The target was a protein from a Paracoccaceae bacterium, annotated as containing a regulator of ribonuclease activity B domain. The sequence used may represent only one domain of it.

Target sequence: MAGRLGQFLGATLDRVIGKGGRVAASGAVHEITAGPETPMGSKAANDALRQMLRIHGDDGTAPREVVHYAYPSKHHTPSPPQAVRDYLAAHEGEVRNAAKKGGLLFIQQRDVLAETFDPFTAKLRADLAALGWDYDGWECAVEASGNDT

Starting 75-residue minibinder: MKKKVKIRLLEDPDEDPPNSIVLGPGLVEIVDGSRRFVRNSSDLTVEEVLDIIERHGFEVDSVEELREVLERLRR

The two are predicted to dock like this:
């Protein structure tokens, strides 16, 4: 569904101005984040999640704790968890075990602005893939920045 | 004591009371008191939602109800 992200942005604008009757952000977010054709860590996937932050008054500028999720691939021989742990530990942040699937979390303090965040997640995804692991998205707190930082 | 959590689908138009988990396709919103968190994932499982529940000190009434909600999400 190539047009889902664009429709999401349009729906957001329509809500602000109260016209168009476009599906609420929930419908657009639903389509944006669902695609197996939209890899986690891509700009498109990151844009979708940033739009969710914007709906809650967060433009992504405030540094916050960001948790990245990594799991062994089902389709390629994964490197042992220690090798991936060593790779992640070379970055400024914390590495923890994920709860399930033998995965790992990488936790860092940062903003989520596209200019610097998207190249980072793209590189993380590529490096993990070279280790036989899948990058499966990120999580952060909403830091409402509308009228207060 | 652990906090009771409400679990709902994003597609359902409803308010997000304190201590909620809102599930969409590839998306989770977590309301923990006055704090809200967002996450994306291509494969959100019952086990991953239970991990969220544990990390936030939540308590769910029924794991079977959670499983049913996730199955409805996938249609």

The site centred on an exposed target strand, Asp136 to Ala141. On one side lay a helical face bearing Ala45, Leu49, Met52, Leu53 and His56, and on the other lay Tyr69, Tyr71 and a loop containing Ala99 and Lys100. The binder's fourth strand paired with the exposed strand, flanked by its third strand and first helix. All structures and binding effects described here came from prediction, and none was measured. Each mutant was compared with the baseline, the best design up to that point, beginning with the starting sequence.

## Binder positions 10 and 39

The first mutant had asparagine in place of Leu10 and leucine in place of Arg39, and predicted binding was greatly reduced. The binder's loop residue Leu10 had rested against target Ser26, while Arg39, on the pairing strand, had lain against target Tyr69 and Glu139. The mutant could not be placed reliably. Removing a positive charge beside a glutamate was a plausible cause, although the edits were not separated.

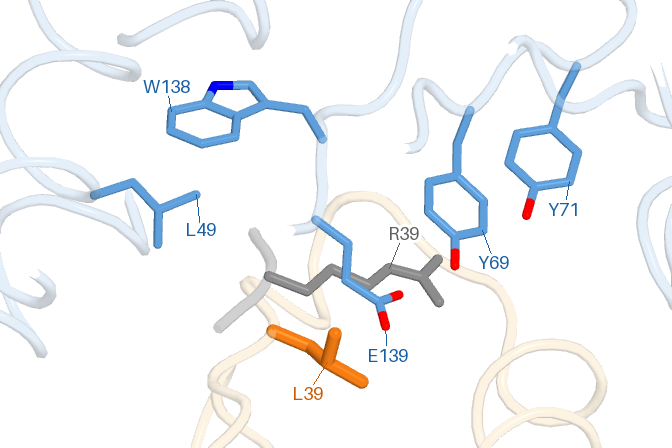
Leucine in place of binder Arg39, overlaid on the earlier pose near target Tyr69 and Glu139, with the old side chain gray, the new one orange and target residues blue. Each close-up shows one of several predicted models, with close polar atoms joined by dashes; the description keeps to bonds found in a majority of the models.

## Binder position 24

With glutamine in place of Gly24, predicted affinity increased. This second-strand position had made no stable contact, and glutamine only grazed target Met52. Elsewhere, binder Arg39 gained a salt bridge to target Asp136, and binder Asp51 gained hydrogen bonds to target Tyr71 and the Lys100 backbone. The benefit may have been indirect, since glutamine suits a strand better than flexible glycine does. This mutant became the baseline.

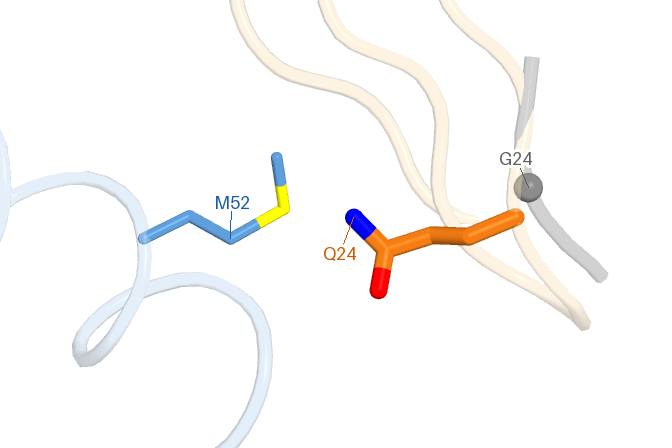
Glutamine in place of binder Gly24, beside target Met52.

## Binder positions 51 and 74

Alanine in place of Asp51, together with histidine in place of Arg74, made the modelled interaction stronger. In the binder's first helix, Asp51 had hydrogen-bonded to target Tyr71 and the backbone of Ala99 and Lys100, whereas alanine merely brushed Ala99. Binder Arg39 exchanged its Asp136 salt bridge for a hydrogen bond to target Tyr69. Position 74, in the second helix, had no stable contact either way. Alanine's preference for helices may have outweighed the lost bonds, but neither edit could be credited alone. Both entered the baseline.

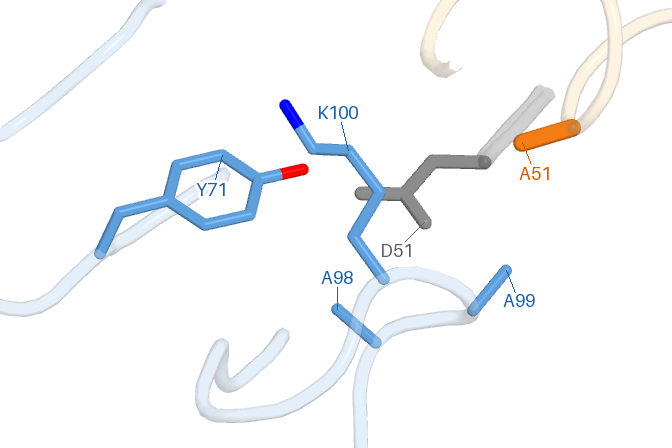
Alanine in place of binder Asp51, near target Tyr71, Ala99 and Lys100.

## Binder positions 43 and 55

Asparagine in place of Asp43 and glutamate in place of Arg55 left predicted binding essentially unchanged. Loop position 43 stayed marginal to target Asp136. At helix position 55, a salt bridge to target Glu139 gave way to like charges in proximity, but the binder moved and the new glutamate hydrogen-bonded to target Tyr69 and the Ala99 backbone. These bonds possibly compensated. Neither edit was kept.

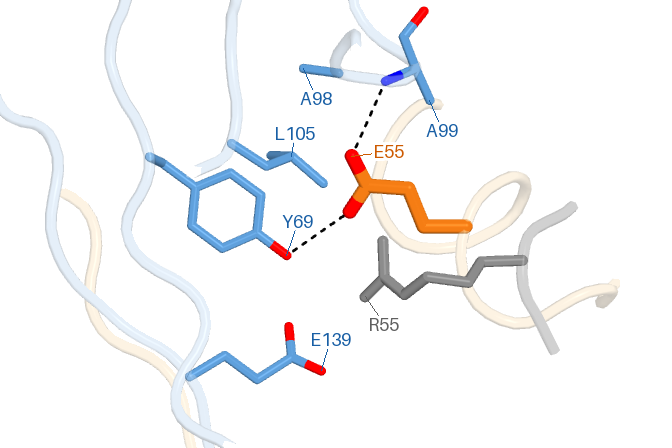
Glutamate in place of binder Arg55, near target Tyr69, Ala99 and Glu139.

## Binder position 41

Proline in place of Ser41 decreased predicted affinity. The serine, just beyond the pairing strand, had hydrogen-bonded to target Asp136, whereas proline only skimmed Asp136 and Met40. As the binder moved, its Arg39 switched from target Tyr69 to Asp136, and its Asn40 lost a bond to the target's Ala45 backbone. Proline's rigid ring may have disturbed these neighbours, and the baseline stood.

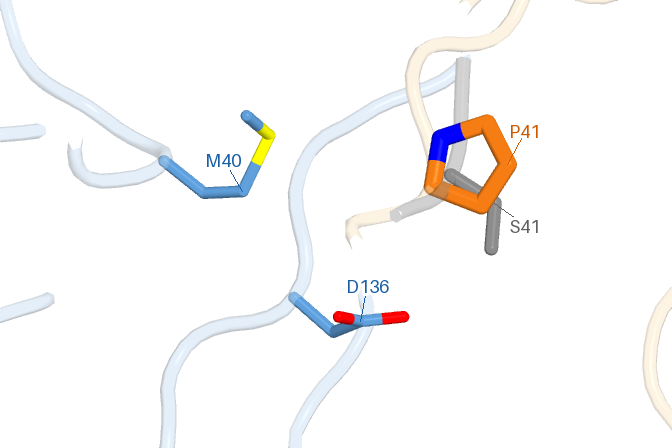
Proline in place of binder Ser41, near target Met40 and Asp136.

## Binder positions 27 and 38

The mutant with isoleucine in place of Leu27 and arginine in place of Val38 was expected to be a much weaker binder. Valine had nestled among target Leu49, Met52 and Leu53. Arginine retained these contacts and the backbone pairing with Cys140, and reached target His56, but the binder was displaced and its Glu29 and Arg36 lost contact with that histidine. Isoleucine only grazed target Met52, against which leucine had rested. A long, charged side chain probably suited this hydrophobic patch poorly, though it was not tested alone.

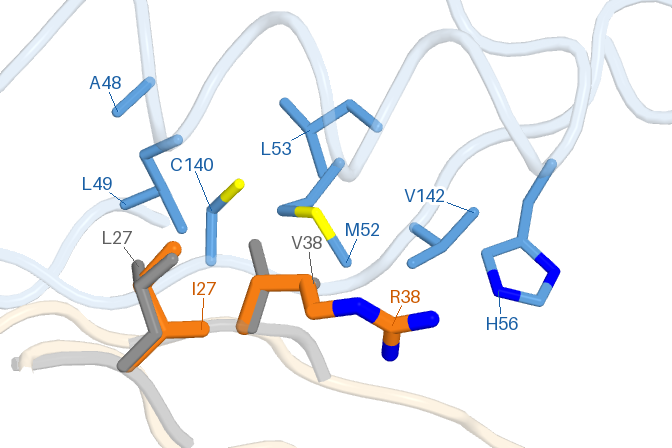
Arginine in place of binder Val38 and isoleucine in place of Leu27, by target Leu49, Met52, Leu53 and His56.

## Binder positions 40 and 42

Glutamine in place of Asn40 and tyrosine in place of Ser42 had a strongly negative predicted effect. Asparagine had hydrogen-bonded to the target backbone at Ala45 and Trp138. The longer glutamine kept the strand pairing and the Ala45 bond and reached target Gly41 and Asn46, but lost the side-chain bond to Trp138. Tyrosine abandoned serine's bonds to target Asp136 for contacts around Ala34 and Met40, and binder Ser41 also released Asp136. The new contacts apparently failed to replace the original polar network.

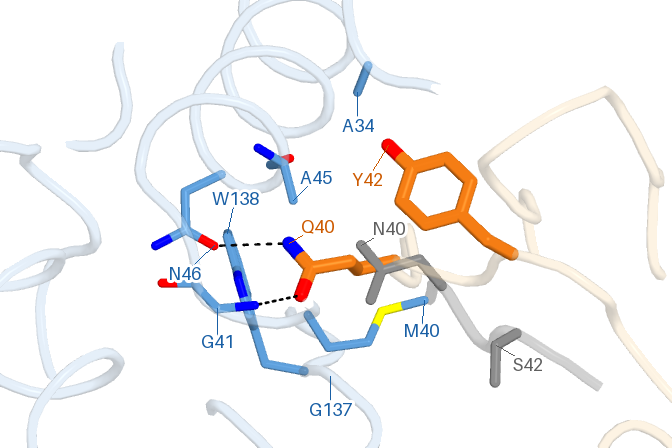
Glutamine in place of binder Asn40 and tyrosine in place of Ser42, near target Met40, Ala45 and Trp138.

## Binder position 54

Predicted binding was about the same with aspartate in place of Glu54. Neither residue at this helix position engaged the target steadily, and the edit preserved the charge. It was not retained.

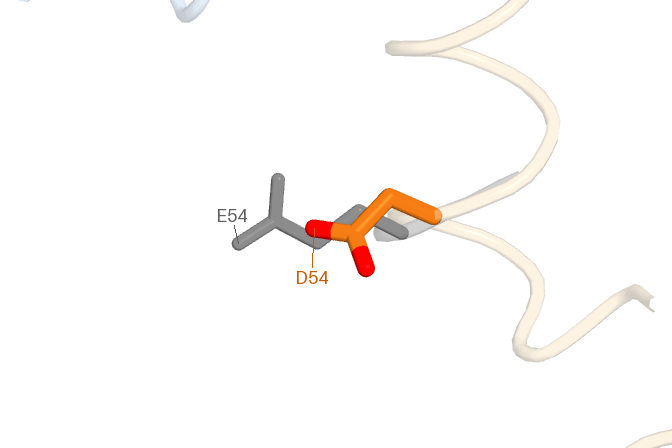
Aspartate in place of binder Glu54, with no target residue close enough to draw.

## Binder position 40

With lysine in place of Asn40, predicted affinity decreased sharply. Lysine still lay against target Met40 and Leu49, but the hydrogen bonds to Ala45 and Trp138 disappeared, including the backbone pairing. This single edit suggested that the position needed a short, neutral amide able to both donate and accept hydrogen bonds.

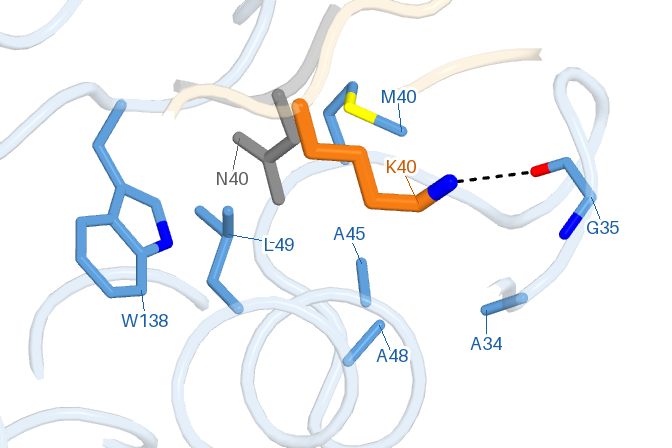
Lysine in place of binder Asn40, among target Met40, Ala45, Leu49 and Trp138.

## Binder positions 27 and 56

Glutamine in place of Leu27 and tyrosine in place of the binder's His56 made no appreciable difference to the modelled interaction. Glutamine kept the contact with target Met52, added Ala48 and Leu49, and hydrogen-bonded to the Leu49 backbone. Tyrosine bonded to target Glu139, which histidine had scarcely reached. The extra bonds may only have repaid the cost of shedding water, and the baseline was retained.

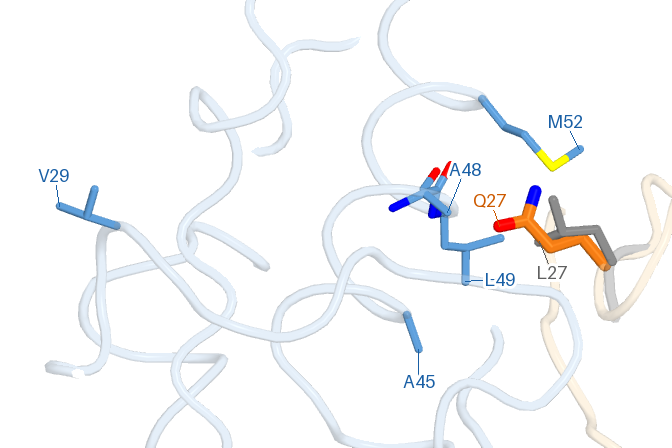
Glutamine in place of binder Leu27, near target Ala48, Leu49 and Met52.

## Binder positions 30 and 51

The modelled interaction got weaker with alanine in place of Ile30 and glycine in place of Ala51. Only faint contacts, with target Glu139 and Ala99 respectively, were lost directly, although binder Val38 also left target Met52. The cost may have arisen within the binder, since alanine supports a strand less well than isoleucine, and glycine tends to loosen helices.

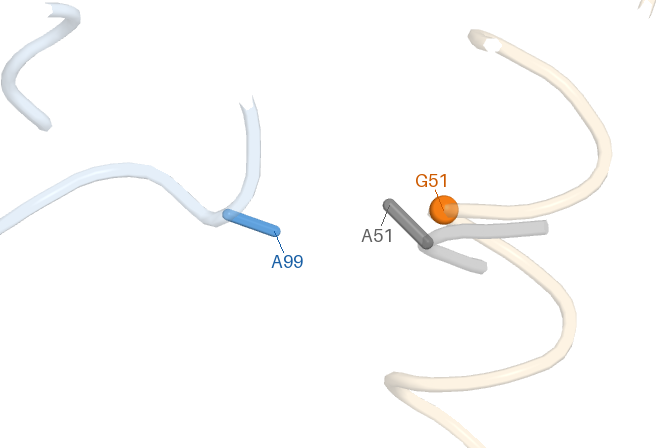
Glycine in place of binder Ala51, near target Ala99.

## Binder positions 37 and 41

Tyrosine in place of Phe37 and isoleucine in place of Ser41 had a roughly neutral predicted effect. Tyrosine covered target Cys140 and Ala141 as phenylalanine had. Isoleucine gave up the bond to target Asp136, while binder Arg36 gained a hydrogen bond to target His56 and binder Glu48 a salt bridge to target Lys101. Serine's bond therefore seemed dispensable in this setting. Neither edit was adopted.

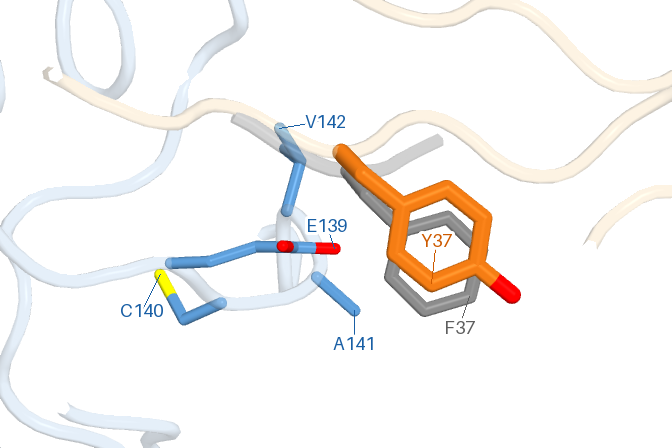
Tyrosine in place of binder Phe37, over target Cys140 and Ala141.

## Binder positions 25 and 42

For valine in place of Pro25 with tyrosine in place of Ser42, predicted binding was severely reduced, and no dependable binding arrangement emerged. Pro25 had no stable target contact in the baseline, whereas Ser42 had bonded to target Asp136 through both backbone and side chain. Tyrosine at 42 had now accompanied a large loss twice, which implicated its bulk, although removing proline could also have altered its loop.

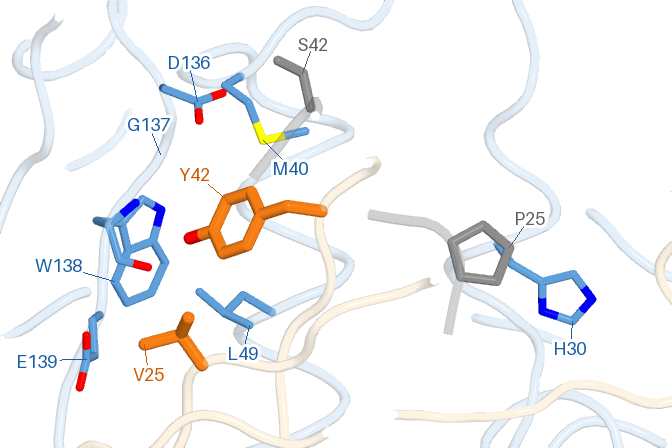
Tyrosine in place of binder Ser42 and valine in place of Pro25, overlaid on the earlier pose near target His30, Met40 and Asp136.

## Binder position 10

Serine in place of Leu10 gave a mutant expected to be a weaker binder. By this stage the loop leucine had no persistent target contact, and serine made none either, so the contacts did not explain the loss.

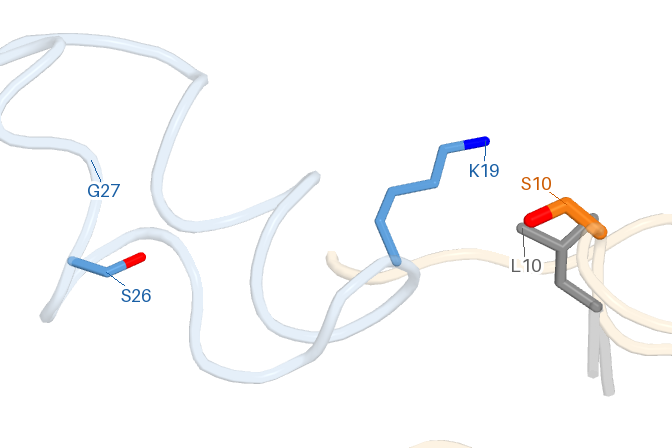
Serine in place of binder Leu10, near target Lys19, Ser26 and Gly27.

## Binder positions 29 and 39

Tyrosine in place of Glu29 and glutamate in place of Arg39 made the modelled interaction far weaker. Tyrosine preserved the third strand's contact with target Met52 and its bond to His56. Glutamate, however, lost the bond to target Tyr69 and set a negative charge beside Glu139. The binder moved, losing contacts at its Arg36, Phe37 and Asn40. Charge repulsion was the likelier cause.

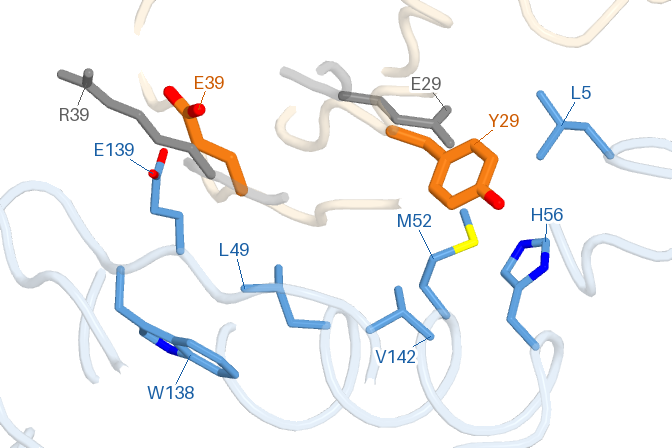
Glutamate in place of binder Arg39 and tyrosine in place of Glu29, near target Met52, His56 and Glu139.

## Binder position 29

Threonine in place of Glu29 left predicted affinity about level. The shorter side chain hardly reached target Met52 and His56, the hydrogen bond to the histidine vanished, and the binder repositioned. That bond appeared to contribute little, and the baseline remained.

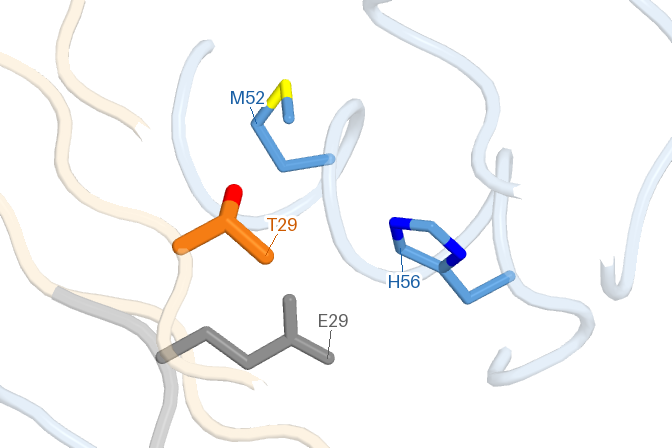
Threonine in place of binder Glu29, near target Met52 and His56.

## Binder position 48

With glutamine in place of Glu48, predicted binding was effectively unchanged. The helix glutamate had bonded to target Tyr71 while sitting near the like-charged Asp136; glutamine bonded to Asp136 instead. Relief of repulsion may have balanced the lost tyrosine bond. The edit was not kept.

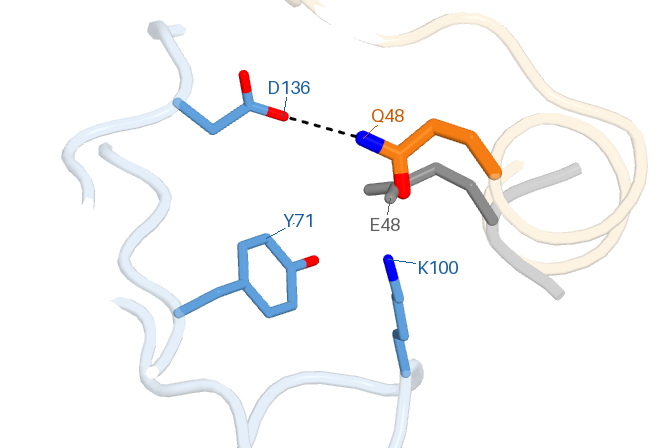
Glutamine in place of binder Glu48, near target Tyr71 and Asp136.

## Binder positions 30 and 41

Leucine in place of Ile30 and phenylalanine in place of Ser41 greatly decreased predicted affinity. Leucine lost a faint contact with target Glu139, and phenylalanine replaced the Asp136 bond with glancing contacts. As with proline at 41, the binder moved and its Arg39 left target Tyr69 for Asp136. Because isoleucine at 41 had been tolerated without that bond, side-chain shape or the edit at 30 seemed more likely responsible.

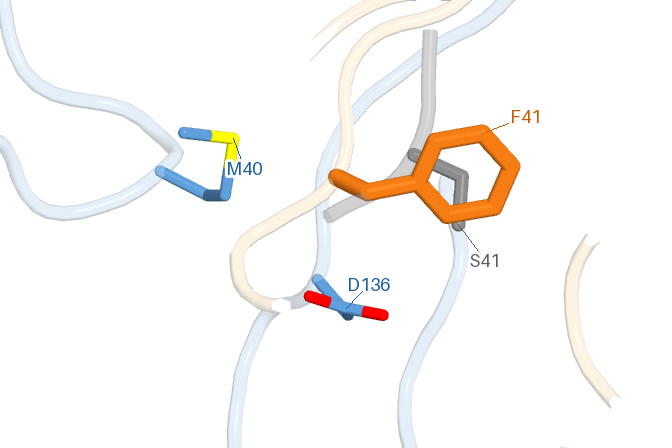
Phenylalanine in place of binder Ser41, near target Met40 and Asp136.

## Binder position 39

Glutamate in place of Arg39, on its own, had a large negative predicted effect. The bond to target Tyr69 was again lost, like charges met at target Glu139, and the binder was displaced. This edit was thus sufficient for a large loss without tyrosine at 29. Together with the leucine mutant, it suggested a need for a long, positively charged hydrogen-bond donor.

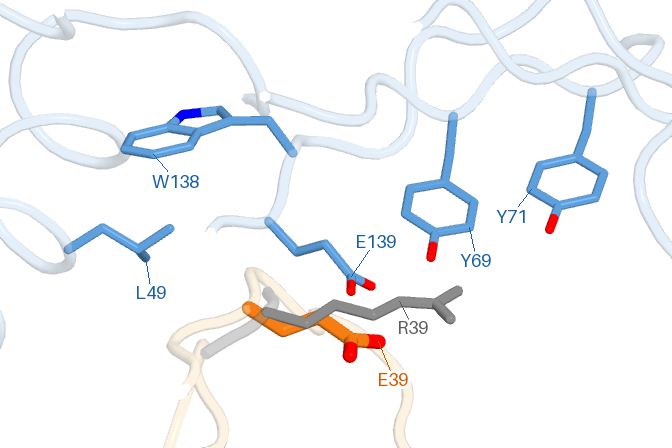
Glutamate in place of binder Arg39, near target Tyr69 and Glu139.

## The resulting design

The best design carried glutamine in place of Gly24, alanine in place of Asp51 and histidine in place of Arg74. Its interface was modelled with confidence, and its predicted binding was improved over the start.

Final sequence: MKKKVKIRLLEDPDEDPPNSIVLQPGLVEIVDGSRRFVRNSSDLTVEEVLAIIERHGFEVDSVEELREVLERLHR

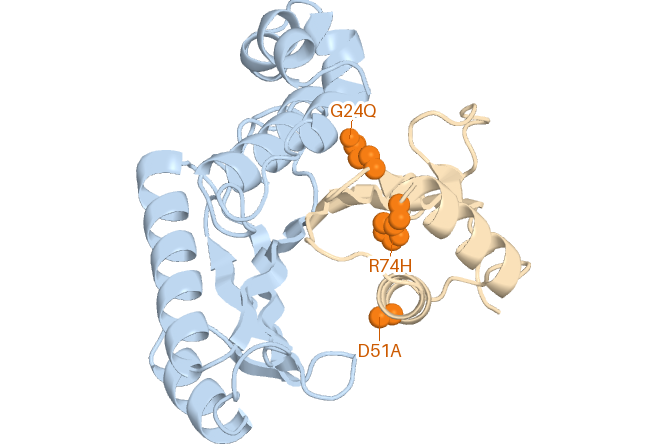
The final complex, with the target pale blue, the binder pale orange and side chains that differ from the start as orange spheres.

The predictions favored a binder strand whose positions 36, 38 and 40 paired with the target backbone at Val142, Cys140 and Trp138. Single edits most clearly supported arginine at binder position 39, beside target Tyr69 and Glu139, and asparagine at 40, linking the target's Ala45 and Trp138. Combined edits pointed to a compact hydrophobic residue at 38, against target Leu49, Met52 and Leu53, and a small polar residue at 42, facing target Asp136. Either phenylalanine or tyrosine served at 37.

Binder positions 27, 29, 48 and 55 were more permissive, and added hydrogen bonds did not reliably improve predicted binding. Glutamine at 24, leucine at 10 and, less certainly, alanine at 51 were favored despite little direct contact. The predictions argued against glutamate at 39, lysine at 40 and proline at 41 and, on evidence from paired edits only, against arginine at 38, aromatic rings at 41 or 42, and replacing Ile30.